# Mutating an antibody Fv against a DUF4880 domain-containing protein

The starting design is an antibody Fv modelled against a DUF4880 domain-containing protein from Micromonosporaceae. All structures and binding changes described here are computational predictions, not experimental observations.

Target sequence: MTWPRRAPARDEVDAWFAAVLAGTASRDEADRWAAQWFTGDADRLVHDEHVWWALGLLYGVDLPADRTGTFLHDDEQVREWLAEFRARCAASPMGDG

Starting design: VH: QITLKESGPTLVKPTQTLTLTCTFSGFSSSTSRFLLSWIRQPPGKALEWLASISGSGYTTNNPSLKSRLTVTKDTSKNQVVLTMTNMDPVDTATYYCARLGEGYETLHVIEIWGQGTLVTVSS VL: DIQMTQSPSSLSTSVGDRVTITCRASQDISDWLAWYQQKPGKAPKLLIYAASSLQSGVASRFSGSGSGTDFTFTISSLQPEDVATYFCQQSDNIELTFGQGTKLEIK

Computed backbone of the complex, before any changes:
Amino acid sequence: MTWPRRAPARDEVDAWFAAVLAGTASRDEADRWAAQWFTGDADRLVHDEHVWWALGLLYGVDLPADRTGTFLHDDEQVREWLAEFRARCAASPMGDG
Amino acid sequence: QITLKESGPTLVKPTQTLTLTCTFSGFSSSTSRFLLSWIRQPPGKALEWLASISGSGYTTNNPSLKSRLTVTKDTSKNQVVLTMTNMDPVDTATYYCARLGEGYETLHVIEIWGQGTLVTVSS
Amino acid sequence: DIQMTQSPSSLSTSVGDRVTITCRASQDISDWLAWYQQKPGKAPKLLIYAASSLQSGVASRFSGSGSGTDFTFTISSLQPEDVATYFCQQSDNIELTFGQGTKLEIK
């Protein structure tokens, strides 16, 4: 695991949600990407509260509901998370990370 | 080190609402990466699963009790709260907060248990 | 729901003896079964998951086997500190269900 050098931008977080919903990135990939900020002191790099909130949802997005490939947080839930993230960001135009 | 501790009243009268709090540490409360459950054990009887909640707030309740149960998460306090309405003497039990496994082999397995809190329902 | 039936309900045996406890599921649960130890007045402790996988830090005298509907938990040589209630739990689906337990005592 490489050490992150900076927080992700809002656009990057948005792109990960969109990729999960489109199936162009796996949930395992999104989880591993978000995990970077939950190891060591990497959380100190994330000053945007909305980015931090969204990272916490992506970290664990691959949590299974059962052994048939069904996820605990289904696509409708992830879609609701993305909509909420976009609403948060629109209400708070400070998004430089 | 992950810890879980249940707190709340130890005596409740019939028809009252029970509120129990699980305070946890050793993992982030702001992530979907965890799954916590409430489980109870009447004296001398089998364990019964009540409900589970993910770090995101997604909940699953025991269908036989679902109208009586509410589970919520207070992220700012690292707490999960169980509310159970219309308590009856048959609900007398030790109530446990528990952390479930998150991997394929430990899915739906209880890896860490709280110490438990005995709740007696009596008039 | 998936019913778990455990036997015997109690067992009294001697230090050094082999102990066998069985658990039966009401439907095929593959190998998705866990075993717990609960000492009086204490929270349960996970011993075995996925029918036969030993949890980290658990003594090697404990073992589990089985698949489908029939499962067995074994203590190869009973020690005094193994006095406890043991119970199984299906981990096949999110609506967890437990066996009623086996109380183990030393003669």

Numbering runs sequentially along each chain. Antibody residues are labelled heavy or light, and all others belong to the target.

In CDR-H1, heavy Thr31 rests against Phe38, Gly56 and Tyr59, heavy Ser32 makes backbone hydrogen bonds with Gly56 and Tyr59, and heavy Arg33 forms salt bridges with Asp31 and Asp62. CDR-H2 gathers around Leu72, His73 and Trp81. CDR-H3 lies along the target loop at Pro64, Ala65 and Arg67, and light Trp32 also meets Arg67.

Round 1. Heavy G55S is predicted to be strongly deleterious. This CDR-H2 glycine has no stable target contact, and the serine variant cannot be placed reliably, so contacts do not explain the loss. The loop may need a backbone conformation that glycine adopts more easily.

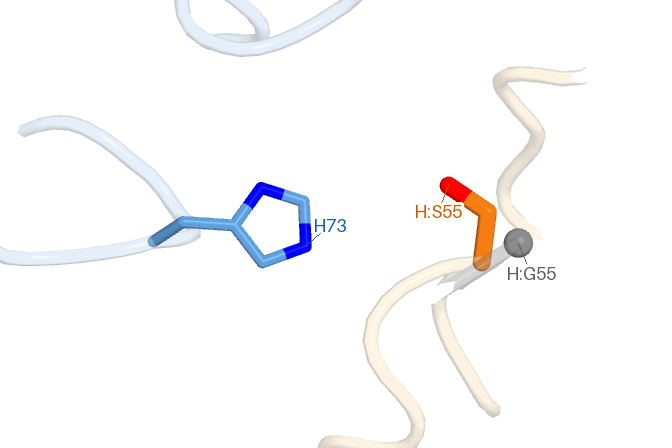
Heavy G55S is overlaid on the earlier pose near target His73, with the old residue gray, the new one orange and target residues blue. Each close-up shows one of several predicted models, with close polar atoms joined by dashes; the text goes by what most predictions agree on, which may be fewer bonds.

Round 2. Heavy R33L is also predicted to be highly deleterious relative to the starting design. Besides pairing with Asp31 and Asp62, the arginine lies against Tyr59 and shares a backbone hydrogen bond with it. Leucine yields no dependable pose, plausibly because it leaves the acidic patch without a positive partner.

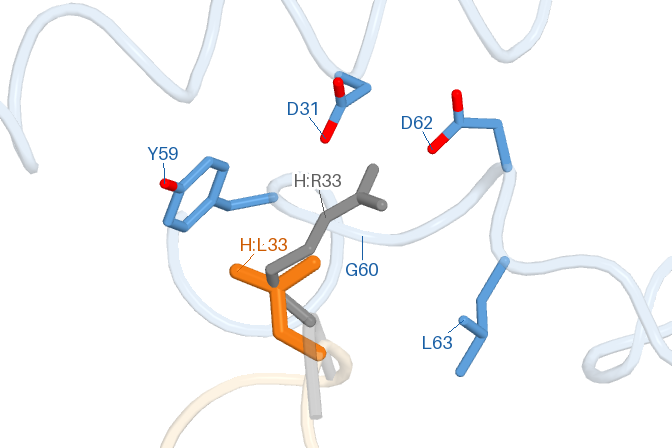
Heavy R33L is shown with target Asp31, Tyr59, Gly60, Asp62 and Leu63.

Round 3. For heavy R33I, the prediction is again strongly deleterious. The variant's placement is uncertain, but isoleucine, like leucine, cannot form the salt bridges. Hydrophobic bulk of a different shape appears to be no better a substitute.

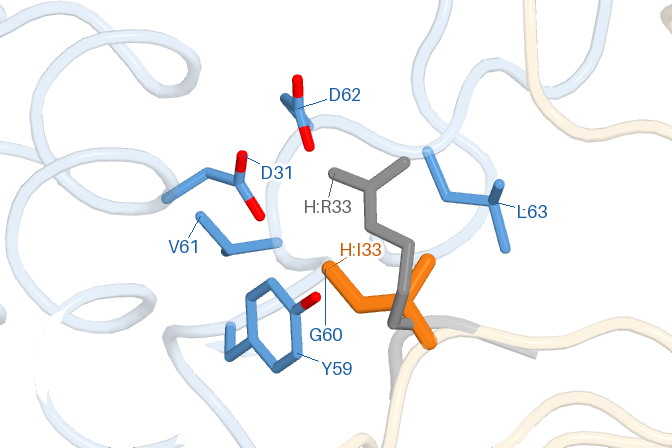
Heavy R33I is laid onto the earlier pose beside target Asp31 and Tyr59 through Leu63.

Round 4. Heavy R33G is predicted to be severely deleterious. Glycine gives up both the charge and the side-chain packing against Tyr59, and no trustworthy complex emerges. Clashes from a branched side chain are therefore unlikely to be the whole explanation at this position.

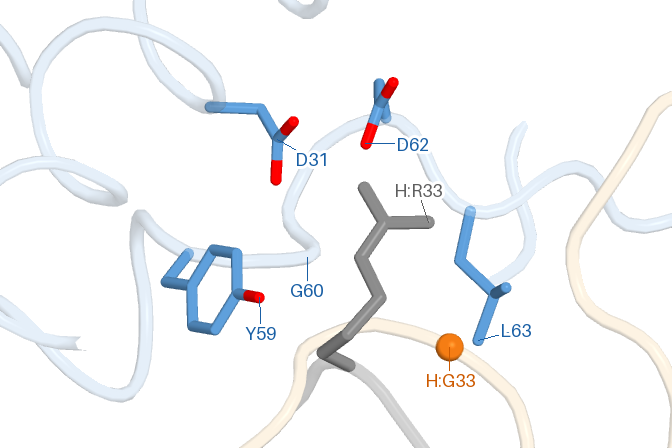
Heavy R33G is superimposed on the earlier pose near target Asp31, Tyr59 and Asp62.

Round 5. A strongly deleterious effect is predicted for heavy R33T. Threonine is polar but short and uncharged, and its variant has no well-defined pose either. Taken together, these replacements suggest that the site needs arginine's reach and positive charge.

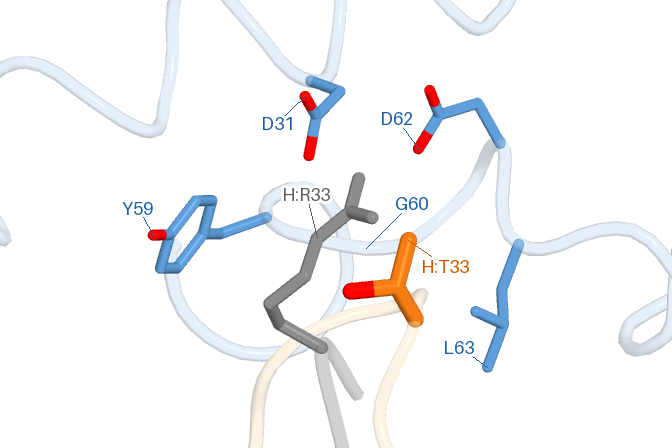
Heavy R33T is overlaid on the earlier pose with target Asp31, Tyr59 and Asp62.

Round 6. Heavy L35F, in CDR-H1, is predicted to be neutral and is not kept. Leucine touches Leu63 and Leu72, whereas phenylalanine retains only Leu72, which light Ile94 now also meets. Heavy Ser32 loses its backbone bond to Tyr59, heavy Arg33 its salt bridge to Asp62, and heavy Ser54 its hydrogen bond to His73. The contacts do not explain why these losses cost so little.

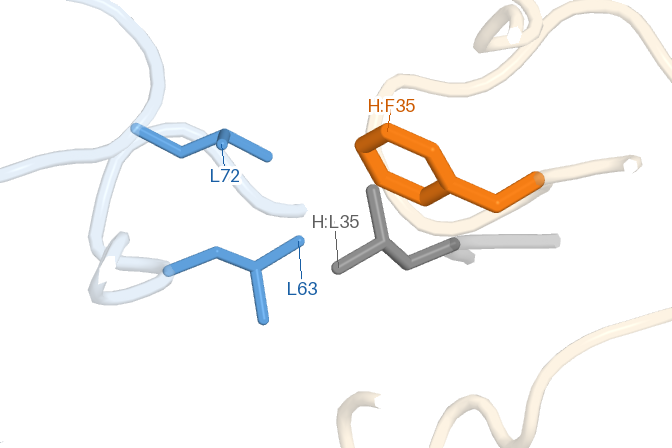
Heavy L35F appears beside target Leu63 and Leu72.

Round 7. Heavy S56R is predicted to be deleterious. The CDR-H2 serine hydrogen-bonds to His73 and sits against Trp81, while the arginine variant cannot be positioned with confidence. A long, charged side chain may fit poorly beside these rings.

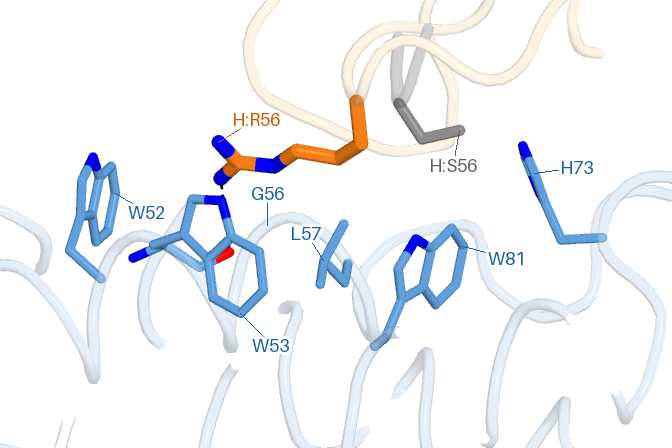
Heavy S56R is shown among target Trp52, Trp53, Gly56, Leu57, His73 and Trp81.

Round 8. The prediction for heavy S56L is likewise deleterious, leaving the starting design as the running best. Leucine lacks a hydroxyl to offer His73, and the pose is again unresolved. Since charged and hydrophobic replacements both fare worse, serine's small size, its hydrogen bond or both probably matter.

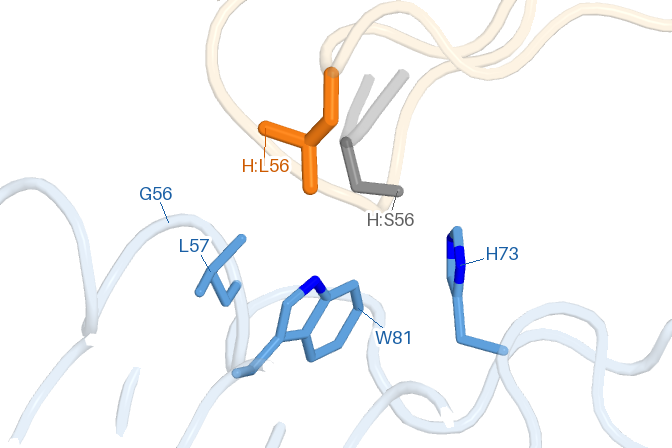
Heavy S56L is shown with target Gly56, Leu57, His73 and Trp81.

Round 9. Light W32Y, in CDR-L1, is predicted to be beneficial and gives the new running best. Either aromatic ring lies against Arg67, a suitable pairing for arginine's flat, charged end. With tyrosine, Arg67 also gains a backbone hydrogen bond with light Asp28 and packing from light Ser30 and light Asp92, while losing touch with heavy Leu107. The smaller ring may let the light chain close around it.

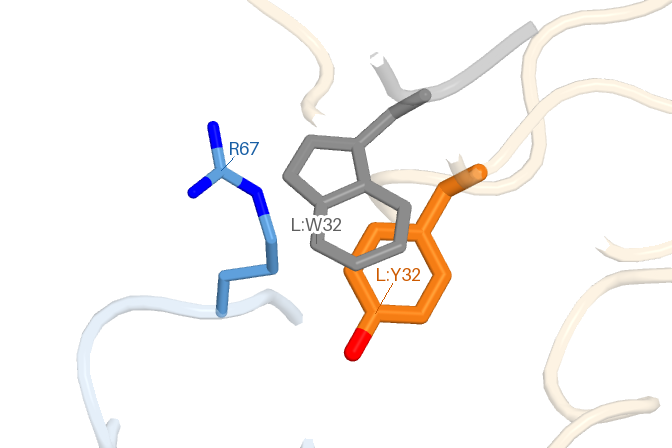
Light W32Y appears next to target Arg67.

Round 10. Heavy Y58M is predicted to be neutral, so the tyrosine stays. Methionine covers Leu72 and His73 as the ring does, suggesting that this CDR-H2 position mainly supplies packing surface and need not be aromatic.

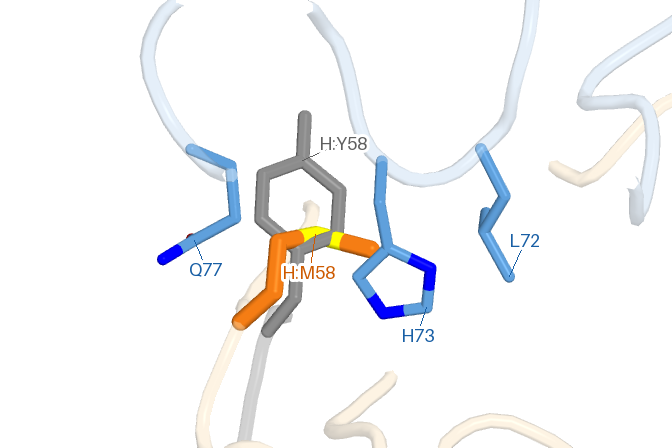
Heavy Y58M is drawn with target Leu72, His73 and Gln77.

Round 11. Heavy T31H and light Y32W together are predicted to be beneficial, and both are carried forward. Histidine keeps threonine's contacts with Phe38, Gly56 and Tyr59. The restored tryptophan still meets Arg67, although light Asp28 and light Ser30 let go of it. This comparison mixes two mutations, but the new running best differs from the starting design only by heavy T31H, so its advantage over the start belongs to histidine. Its ring may fit the aromatic neighbours better.

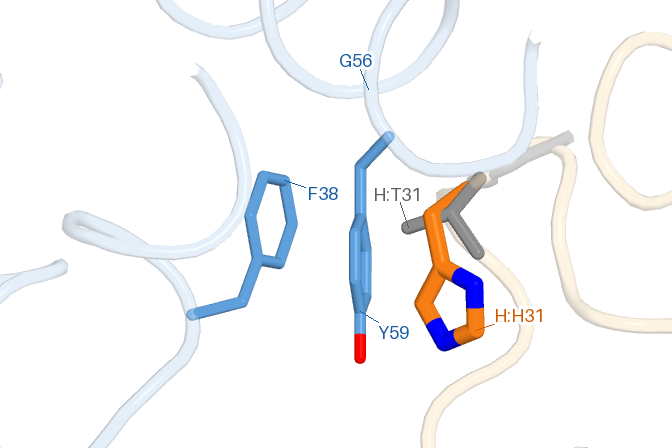
Heavy T31H is shown with target Phe38, Gly56 and Tyr59.

Round 12. Light I94A is predicted to be deleterious and is discarded. In the running best, this CDR-L3 isoleucine presses against Ala65 and shares a backbone hydrogen bond with it. Alanine preserves the bond but loses the packing, and renewed contact between heavy Leu107 and Arg67 apparently does not compensate.

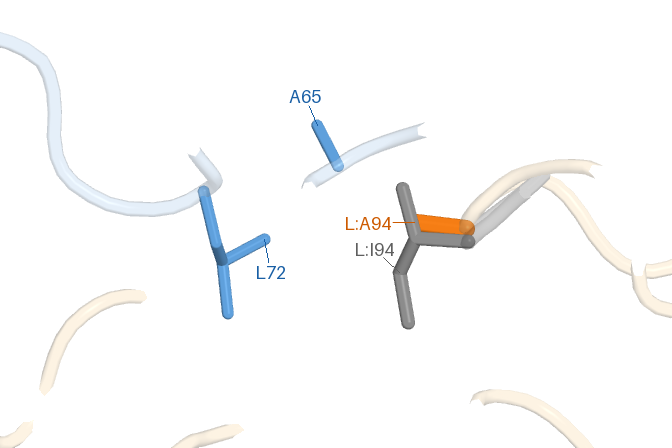
Light I94A appears with target Ala65 and Leu72.

Round 13. A neutral effect is predicted for heavy T106L, and the running best is unchanged. Neither side chain at this CDR-H3 position engages the target consistently, so the added hydrophobic surface probably has nothing to cover.

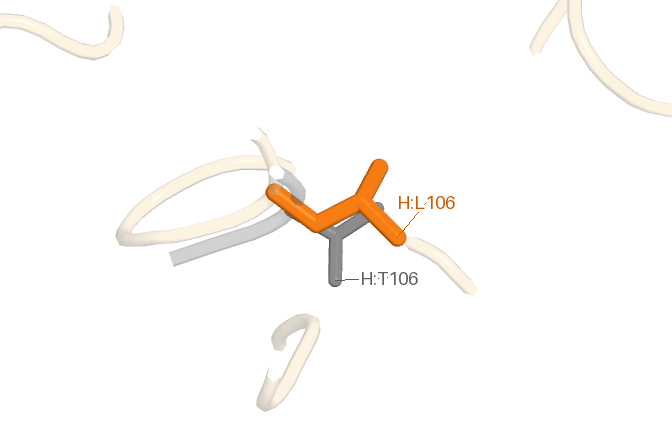
Heavy T106L is shown with no target residue near enough to draw.

Round 14. Heavy Y104R is predicted to be neutral and is not adopted. The CDR-H3 tyrosine only grazes Arg67, whereas arginine forms salt bridges with target Asp28 and Asp62 but comes close to target Arg32. Light Asp28 and light Ser30 also regain their contacts with Arg67. Like-charge repulsion and the cost of stripping water from charged groups may cancel the gains.

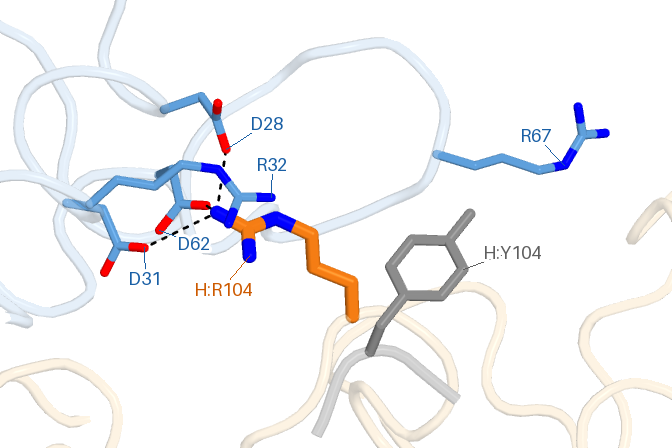
Heavy Y104R is drawn among target Asp28, Asp31, Arg32, Asp62 and Arg67.

Round 15. Heavy E102L is predicted to be beneficial and joins the running best. The CDR-H3 glutamate has no lasting target contact, while leucine settles against Leu63. Packing also appears between heavy Ser30 and Trp52, heavy Ser56 and His73, and heavy Tyr104 and Arg67. Meanwhile, heavy Leu35 leaves Leu63, light Asn93 leaves Asp66, and heavy His108 loses a hydrogen bond to the Pro64 backbone. A better hydrophobic partner for Leu63 is a plausible explanation, though the wider rearrangement may contribute.

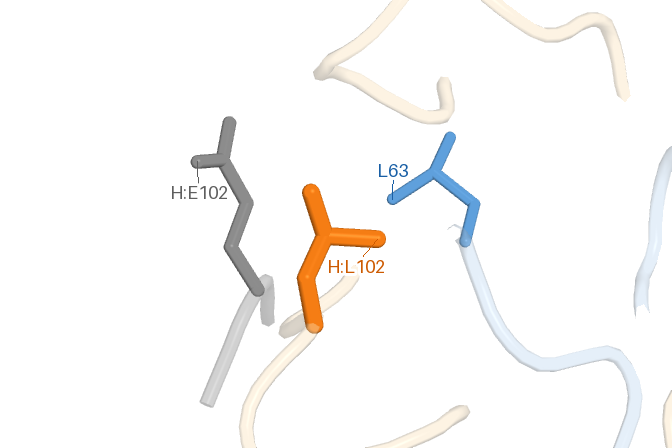
Heavy E102L is shown beside target Leu63, with the old binder laid onto the new pose.

The best design overall comes from round 15: VH: QITLKESGPTLVKPTQTLTLTCTFSGFSSSHSRFLLSWIRQPPGKALEWLASISGSGYTTNNPSLKSRLTVTKDTSKNQVVLTMTNMDPVDTATYYCARLGLGYETLHVIEIWGQGTLVTVSS VL: DIQMTQSPSSLSTSVGDRVTITCRASQDISDWLAWYQQKPGKAPKLLIYAASSLQSGVASRFSGSGSGTDFTFTISSLQPEDVATYFCQQSDNIELTFGQGTKLEIK

It differs from the start by heavy T31H and heavy E102L, since light position 32 has returned to tryptophan. The combination is predicted to be strongly beneficial, although confidence in the modelled interface is only moderate.

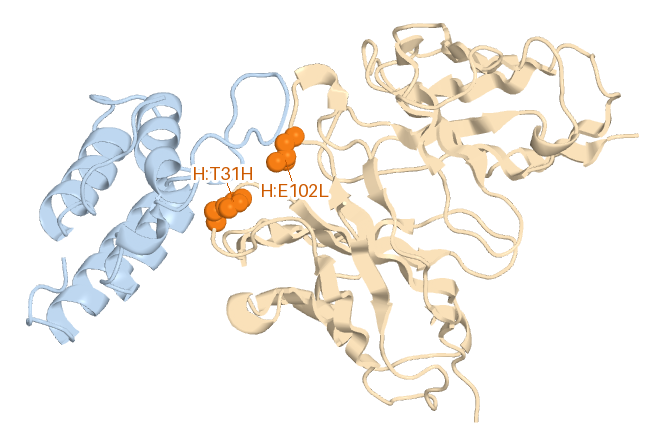
The final complex shows the target in pale blue and the binder in pale orange, with side chains that differ from the start as orange spheres.

Against this target, the predictions favor an interface anchored by heavy Arg33, whose long, positive side chain reaches Asp31 and Asp62, alongside the backbone bonds of heavy Ser32. They favor histidine at heavy 31 against Phe38 and Tyr59, leucine at heavy 102 against Leu63, and a small hydrogen-bonding residue at heavy 56 beside His73. An aromatic ring at light 32 accompanies Arg67, and either tyrosine or methionine serves at heavy 58.

The predictions disfavor shorter, uncharged replacements for heavy Arg33, serine in place of heavy Gly55, and bulk at heavy 56. Trimming light Ile94 is also unfavorable where tested, although that residue is not among the final contacts. Little is expected from hydrophobic groups that touch nothing, or from new salt bridges that bring a positive charge close to target Arg32.